The target was the UPF0235 protein C10C_0451 from Chlamydia.

Target sequence: MDNSWVLQVKVTPKARENKIMGFDGEILKVRVTEAPEKGRANDAVISLLAKTLSLPRRDVTLISGESSRNKKFLLPNKVQDIIFSWIKNA

Starting nanobody, numbered sequentially along the chain: QVQLVESGGGLVQAGGSLRLSCAVSGRTLSDSTMGWFRQAPGKEREFVAGISGRSGNTYVADSAKGRFTISRDNAKNSVYLQMDSLKPEDTALYYCAAPGERSLFVYVGEENYAYWGQGTQVTVSS

This is the structural model for those sequences.
């Protein structure tokens, strides 16, 4: 599958742990330990998403919010079922 | 049953503007993702812009970013594509589309959309 979809993420930097907190409506809440400066939080979010979804990092594309807590990512279609399971469990 | 009807296409000079409309029936727009796609002759249909269901978050393809704006009017159950600074490369048949079930996300891939309108032609002359 080469098609993608858009995931909205709200990031809390400088947290105690790297953790996917679940959905608030359409927005995935994510905590990372890294500081927001110089893309450190961005790299941490990408790594956390890639690891949790069993994707290579190159398949997690930050498309908006490089310097904002409110970010958008392009993700491949193959992980949609996983993401929907997180919504159902919330 | 879900029905989508596009309108607002036409002939326009380069640099001009058009506003496309998509009237939706059989589904409440505030609960559904909607997308705009386009297909130029001899090319694959490509994503142009999308708007998510309840929240109304939008995403516009790079080729149209800064020039096209997607919006919706829930009272009229309609989705719009405002197209500014039009180029000859924007010449295409434009489709609105909806997924088979409600969705919280904007989908970029056409296979995620089950319902399609008949399309409205946009022609941009140089």
């Amino acid at each position: 599958m080469d098609n993608s979809w858009v995931l909205q993420v709200k990031v809390t930097p400088k947290a105690r742990e790297n953790k996917i907190m679940g959905f608030d409506g359409e927005i995935l809440k994510v905590r990372v330990t890294e500081a927001p400066e110089k893309g450190r939080a961005n790299d941490a979010v990408i790594s956390l998403l890639a690891k949790t979804l069993s994707l290579p990092r190159r398949d997690v594309t930050l498309i908006s919010g490089e310097s904002s807590r409110n970010k958008k990512f392009l993700l491949p279609n193959k992980v949609q079922d996983i993401i929907f399971s997180w919504i159902k469990n919330a | 049953q879900v029905q989508l009807v596009e309108s607002g296409g036409g002939l326009v000079q380069a640099g001009g503007s058009l506003r496309l409309s998509c009237a939706v029936s059989g589904r409440t727009l505030s609960d559904s993702t909607m997308g705009w796609f386009r297909q130029a002759p001899g090319k694959e249909r490509e994503f142009v812009a999308g708007i998510s269901g309840r929240s109304g978050n939008t995403y516009v393809a790079d080729s149209a970013k800064g020039r096209f704006t997607i919006s919706r009017d829930n009272a009229k159950n309609s989705v719009y594509l405002q197209m500014d600074s039009l180029k000859p490369e924007d010449t295409a048949l434009y489709y609105c589309a909806a997924p088979g079930e409600r969705s919280l996300f904007v989908y970029v891939g056409e296979e995620n959309y089950a319902y399609w309108g008949q399309g409205t032609q946009v022609t941009v002359s140089s």

All structures and binding outcomes described here were predicted by computer, and none was measured in an experiment.

## Mutant 1: N57R and L104I

The mutant carrying N57R and L104I was predicted to fall behind the starting design, which served as the reference. In the nanobody's CDR2, N57 had hydrogen-bonded to and packed against target Q8, while L104 in CDR3 had rested on target E26. Arginine added length and charge, and isoleucine moved a branch closer to the backbone. No reliable bound structure emerged, and neither substitution could be blamed alone.

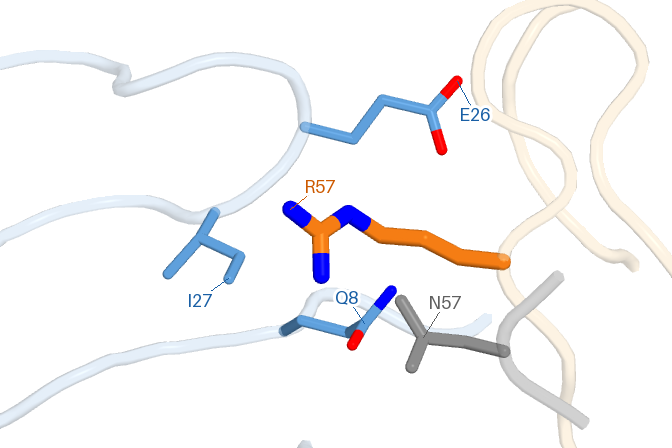
N57R near target Q8, E26 and I27, with the old side chain in gray, the new one in orange and target residues in blue. Here and below, any dashes link polar atoms that lie close in one sampled model; the text follows the consensus of the predictions, so the two can differ.

## Mutant 2: G109L

The G109L mutant's predicted grip on the target was looser than the reference's. G109 of CDR3 had only grazed target N3 and S4, and with leucine there the nanobody found no dependable placement. The loop may have needed glycine's small size or backbone freedom to pass the target's N-terminus.

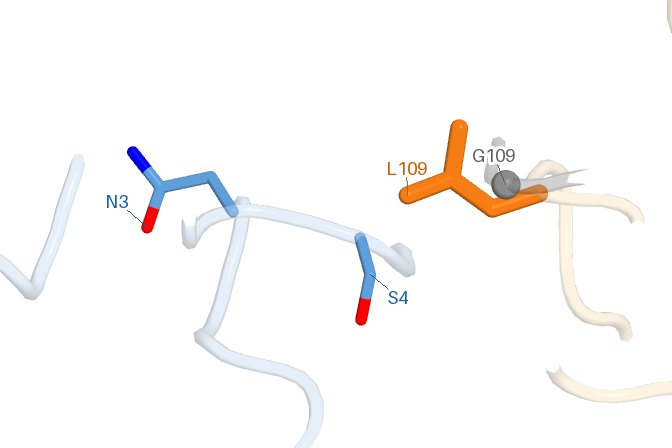
G109L beside target N3 and S4.

## Mutant 3: Y59D and V108M

Following Y59D and V108M, predicted binding was reduced. Y59 of CDR2 had covered target V6 and I63. V108 of CDR3 had packed against target S4 and L74 and shared a backbone hydrogen bond with S4. The mutant's binding geometry was uncertain. Aspartate could have been a poor partner for a nonpolar patch, and flexible methionine a poor replacement for strand-favoring valine.

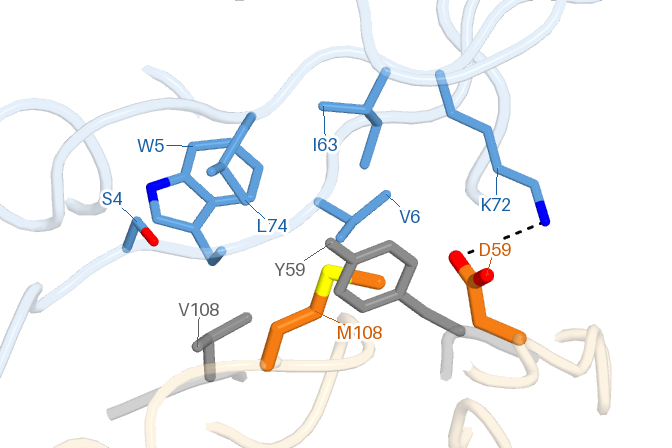
V108M and Y59D with target S4, V6, I63 and L74.

## Mutant 4: G109H and E110Y

For this binder, G109H with E110Y hindered binding in the model. Within CDR3, G109 had lain lightly against target N3 and S4, whereas E110 had made no persistent contact. With rings at both positions, the complex could not be modelled with confidence. This second loss on replacing G109 fitted a need for glycine, although the tyrosine may have contributed.

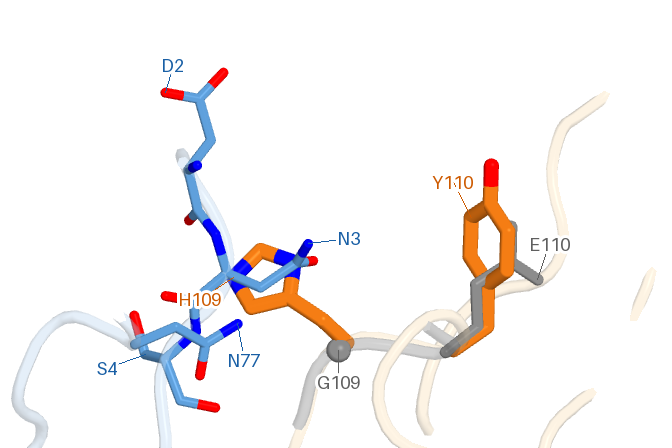
G109H and E110Y, overlaid on the earlier design's pose, near target D2, N3, S4 and N77.

## Mutant 5: V106M

Introducing V106M brought a decline in predicted binding. V106 of CDR3 had packed against target V6, and their backbones had been hydrogen-bonded, as in paired β-strands. Methionine gave no convincing complex. Since it was also nonpolar, shape was the likelier problem: short, β-branched valine favors an extended backbone and fits closely against a neighboring strand.

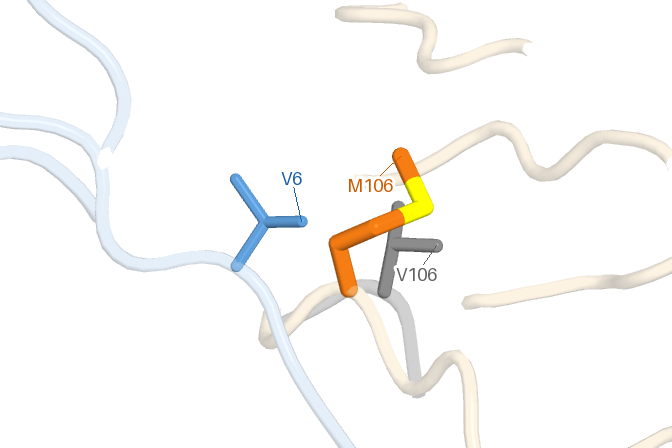
V106M next to target V6.

## Mutant 6: F105Y

The F105Y mutant was predicted to trail the reference. F105 of CDR3 had nestled among target W5, F23, I83, F84 and I87, a hydrophobic pocket built from strand, helix and loop residues. Tyrosine added only a hydroxyl, yet the binding mode became uncertain. The pocket probably lacked the room or the polar partner that a buried hydroxyl requires.

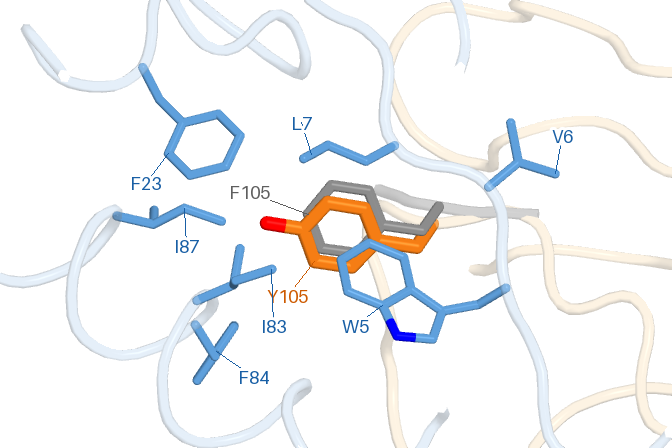
F105Y among target W5, F23, I83, F84 and I87.

## Mutant 7: V106W and E111H

With V106W and E111H in CDR3, the computed grip on the target loosened. V106 had been paired with target V6, while E111 had merely brushed target M1, N3 and N77. No trustworthy arrangement was found for the mutant. Tryptophan could have crowded the strand pairing, in keeping with the methionine result, but its effect was not separated from that of histidine.

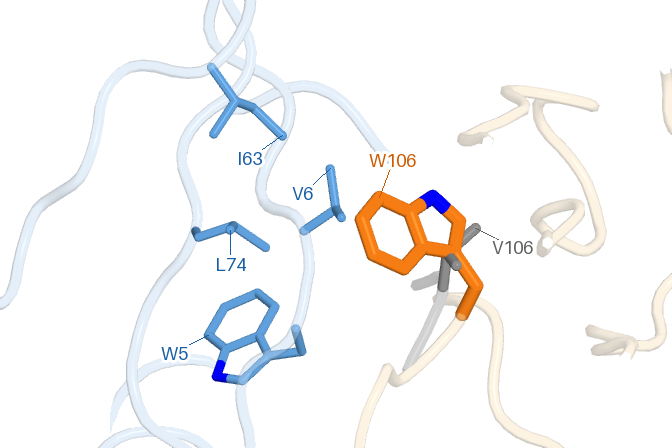
V106W, overlaid on the earlier design's pose, with target W5, V6, I63 and L74.

## Mutant 8: S52Y and F105R

After S52Y and F105R, modelled binding was weaker. S52 of CDR2 had made only marginal contact with target E26, and F105 had filled the hydrophobic pocket. The mutant did not settle clearly on the target. Burying arginine's charge would be expected to be costly, and tyrosine may also have been too large beside target E26.

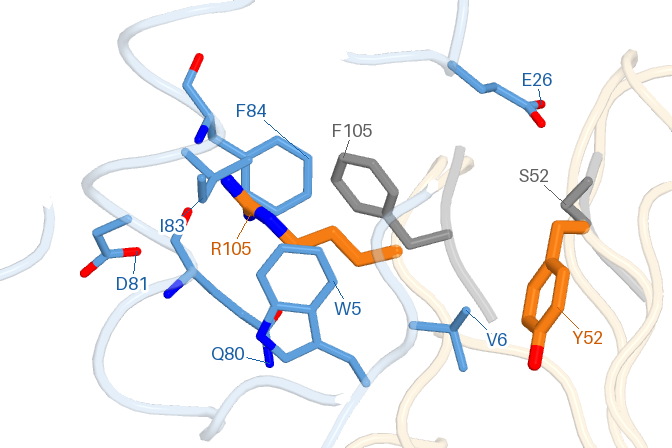
F105R and S52Y, overlaid on the earlier design's pose, near target W5, E26, I83 and F84.

## Mutant 9: Y59M and L104K

Together, Y59M and L104K were predicted to hinder binding, so the starting design remained the reference. Methionine removed the flat ring that had covered target V6 and I63, and lysine replaced the leucine resting on target E26. Opposite charges might have been expected to attract there, but no credible complex formed. Lost packing at either position could have been responsible.

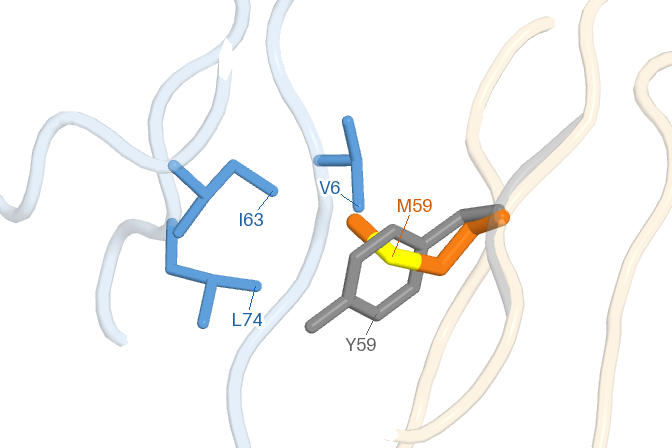
Y59M, overlaid on the earlier design's pose, with target V6, I63 and L74.

## Mutant 10: R54K and N57I

Introducing R54K and N57I into CDR2 improved predicted binding, and this mutant became the reference. K54 touched target E26 as lightly as arginine had. I57 gave up asparagine's hydrogen bond to target Q8 but still packed against it, so that bond was dispensable in this combination. Elsewhere, the nanobody's S55 gained packing on target E26, and its R102 and L104 on target F84. Both loops seemed to sit more snugly, though neither substitution could be credited alone.

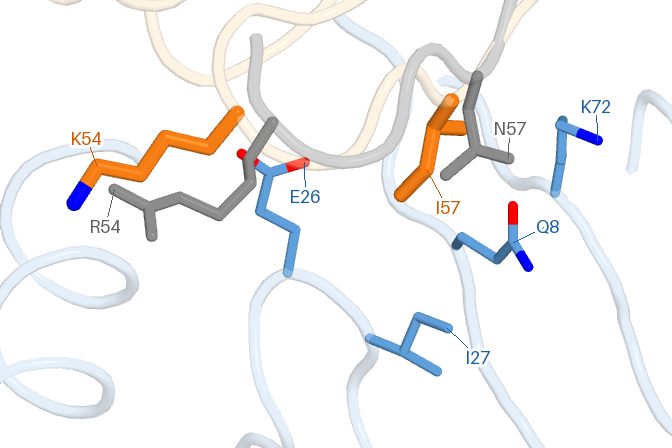
N57I and R54K with target Q8, E26, I27 and K72.

## Mutant 11: N112S

The N112S mutant came out ahead of the reference in the prediction and replaced it, with R54K and N57I retained. At this CDR3 position, serine hydrogen-bonded to N77 on a target helix, just as asparagine had. The smaller side chain may have made the bond with less strain, but the contacts themselves did not explain the gain.

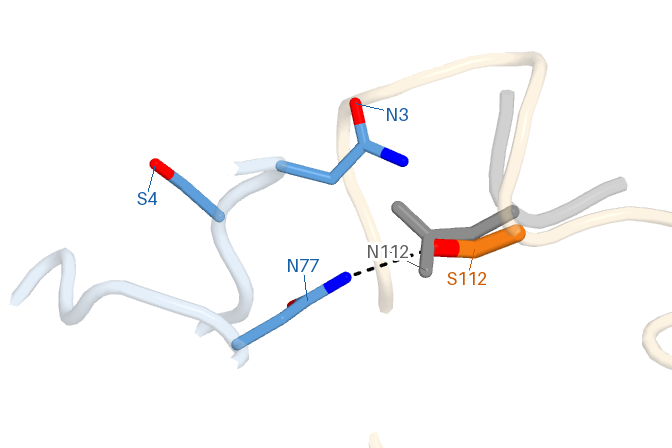
N112S near target N3, S4 and N77.

## Mutant 12: R102L

The R102L mutant's modelled grip was far looser than the reference's. In the reference, R102 of CDR3 had packed against D81 and F84 on the target's helical surface and formed a salt bridge with D81. Leucine kept no lasting contact, and the hydrogen bond from the nanobody's S112 to target N77 also disappeared. Arginine's reach and positive charge appeared to secure this side of the interface.

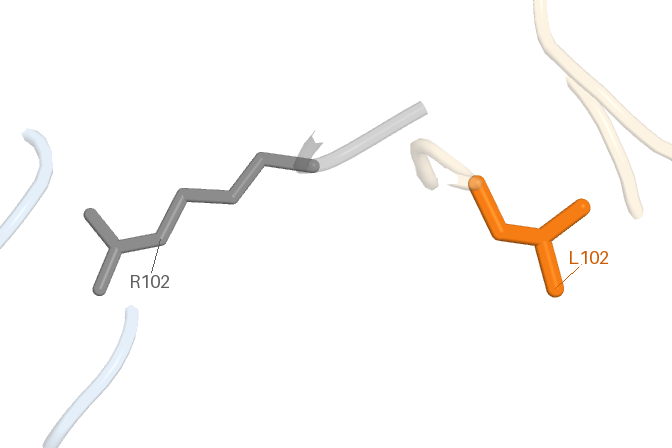
R102L, with the old binder overlaid on the new pose and no target residue near enough to be drawn.

## Mutant 13: G53Y and L104R

Following G53Y and L104R, predicted binding was greatly reduced. Y53 in CDR2 only skimmed target E26, as glycine had. L104 had packed against both target E26 and F84, whereas arginine just grazed E26 and I87. The nanobody also lost the S52 hydrogen bond to target E26 and the packing of R102 on target D81. As with lysine, a positive charge near that glutamate brought no evident benefit, though the added tyrosine clouded the comparison.

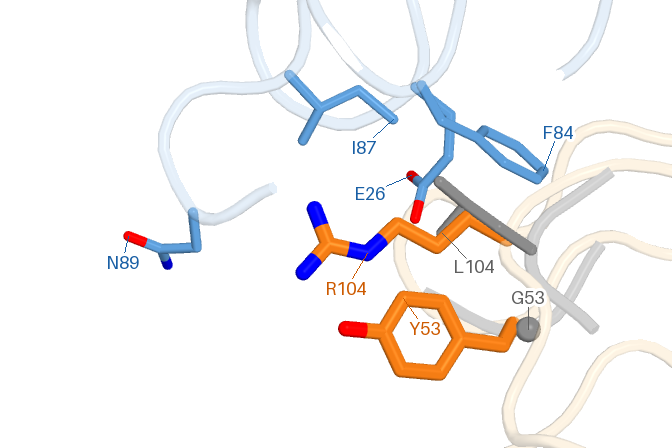
L104R and G53Y near target E26, F84 and I87.

## Mutant 14: S52A

For this binder, S52A severely hindered computed binding. Although S52 had scarcely met target E26 in the starting design, it hydrogen-bonded to that residue in the reference. Alanine, lacking the hydroxyl, made no stable contact. The backbone hydrogen bond from the nanobody's K54 to target E26 was lost too, as was R102's packing on target D81. One small polar group apparently helped hold CDR2 in place around the glutamate.

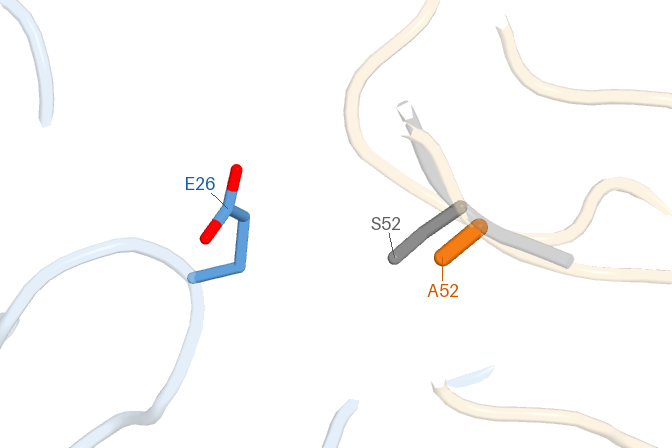
S52A beside target E26.

## Mutant 15: S55G and V106Y

Introducing S55G and V106Y caused a steep decline in predicted binding. S55 had packed against target E26 and hydrogen-bonded to it through both backbone and side chain, while V106 had paired with target V6. The mutant had no well-defined bound position. Glycine removed packing and may have loosened CDR2, and tyrosine again put a larger residue at position 106. Either could have accounted for the loss.

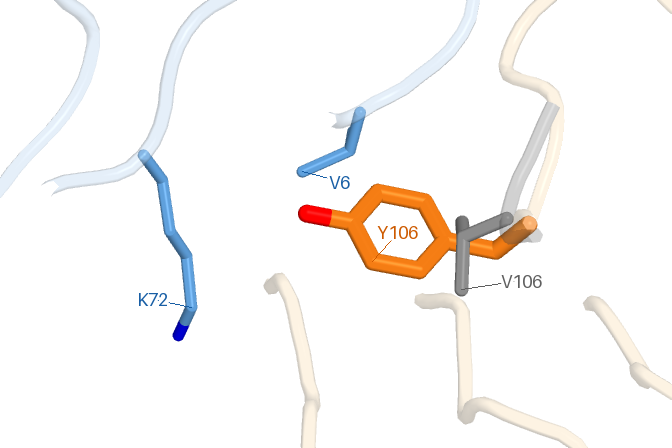
V106Y, overlaid on the earlier design's pose, near target V6 and K72.

## Mutant 16: I57R and R102F

The mutant with I57R and R102F was predicted to land far behind the reference. I57 had packed against target Q8 and E26, and R102 against target D81 and F84. No reliable complex was obtained. Phenylalanine, like leucine, could not form the salt bridge to D81, and arginine at position 57 may have been repelled by nearby target K72.

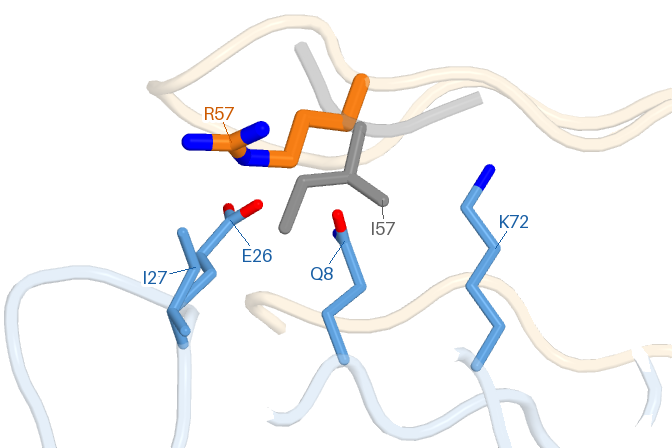
I57R with target Q8, E26, I27 and K72.

## Mutant 17: L104V

The predicted grip of the L104V mutant was much looser than before. Leucine had spanned target E26 and F84, but valine, one carbon shorter, made only glancing contact with E26 and I87. The nanobody's R102 also lost both its packing and its salt bridge with target D81. Leucine's particular length and branching seemed to matter, consistent with the losses in mutants carrying isoleucine, lysine or arginine here.

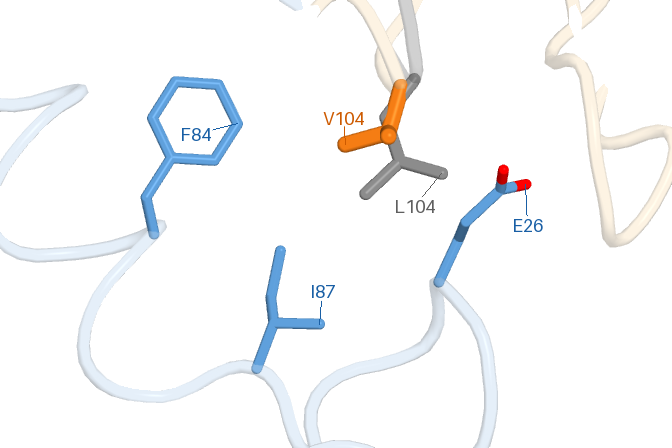
L104V near target E26, F84 and I87.

## Mutant 18: F105V and V106M

After F105V and V106M, modelled binding fell sharply. F105 had occupied the hydrophobic pocket and V106 had lain against target V6, but the mutant's placement was unresolved. Valine probably left much of the pocket empty. Because V106M had already been unfavorable alone in the starting design, the cost of the missing ring could not be isolated.

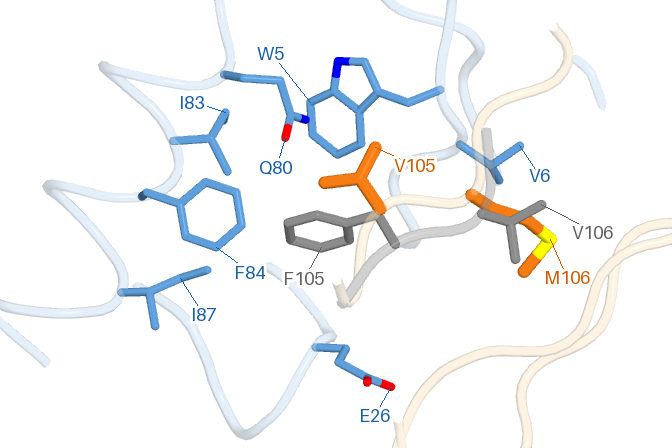
F105V and V106M, overlaid on the earlier design's pose, with target W5, V6, I83, F84 and I87.

## Mutant 19: S55V

For this binder, S55V helped predicted binding and was kept. Valine gave up serine's side-chain hydrogen bond to target E26 but preserved the backbone hydrogen bond and the packing. The nanobody's S52 gained packing on target E26, and its I57 on target I27. A small branched side chain may have seated CDR2 more closely, outweighing the lost bond.

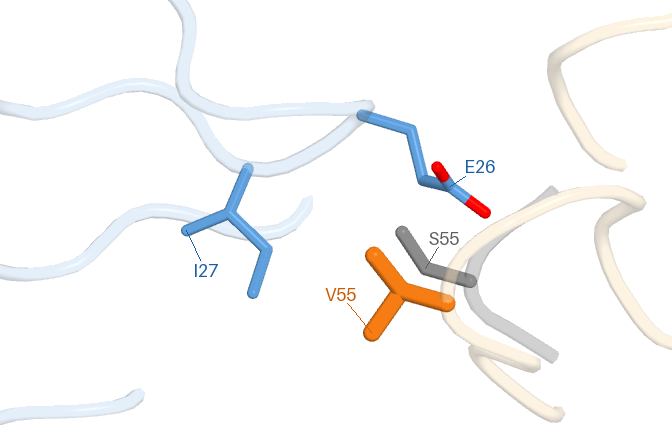
S55V beside target E26 and I27.

## What the predictions favored

The best design combined R54K, S55V, N57I and N112S. It was predicted to bind far better than the starting nanobody, through a confidently modelled interface.

Final sequence: QVQLVESGGGLVQAGGSLRLSCAVSGRTLSDSTMGWFRQAPGKEREFVAGISGKVGITYVADSAKGRFTISRDNAKNSVYLQMDSLKPEDTALYYCAAPGERSLFVYVGEESYAYWGQGTQVTVSS

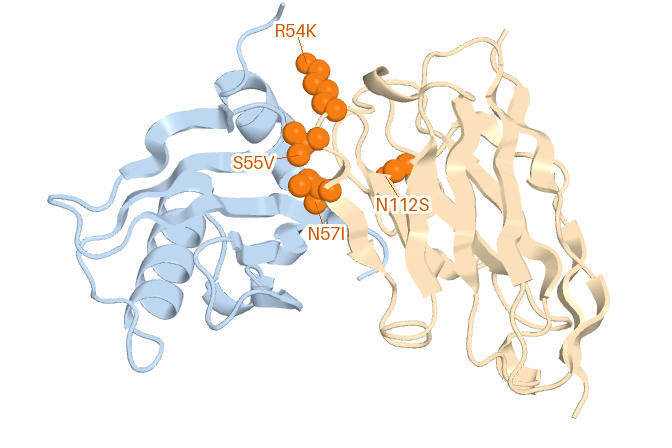
The final complex, with the target in pale blue, the nanobody in pale orange and side chains that differ from the start as orange spheres.

In CDR3, the predictions favored phenylalanine at 105 for the pocket of target W5, F23, I83, F84 and I87, and valines at 106 and 108 for backbone pairing with target V6 and S4. Glycine at 109 extended that pairing to target D2. Leucine at 104 bridged target E26 and F84, and arginine at 102 supplied the salt bridge to target D81. Y107, never varied, contacted target W5 and Q80, while serine was preferred to asparagine at 112, opposite target N77.

In CDR2, they favored surrounding target E26 with the S52 hydroxyl and the backbones of K54 and V55. Compact nonpolar side chains suited positions 55 and 57, with I57 packing on target Q8, I27 and K72. The T58 backbone bonded to target K72, and the Y59 ring covered target V6 and I63.

Single substitutions argued against a hydroxyl on the ring at 105, a longer side chain at 106, bulk at 109, a shorter side chain at 104, and loss of the charge at 102 or the hydroxyl at 52. Paired substitutions gave weaker grounds for keeping Y59 and V108 and for avoiding positive charges at 57, 104 and 105.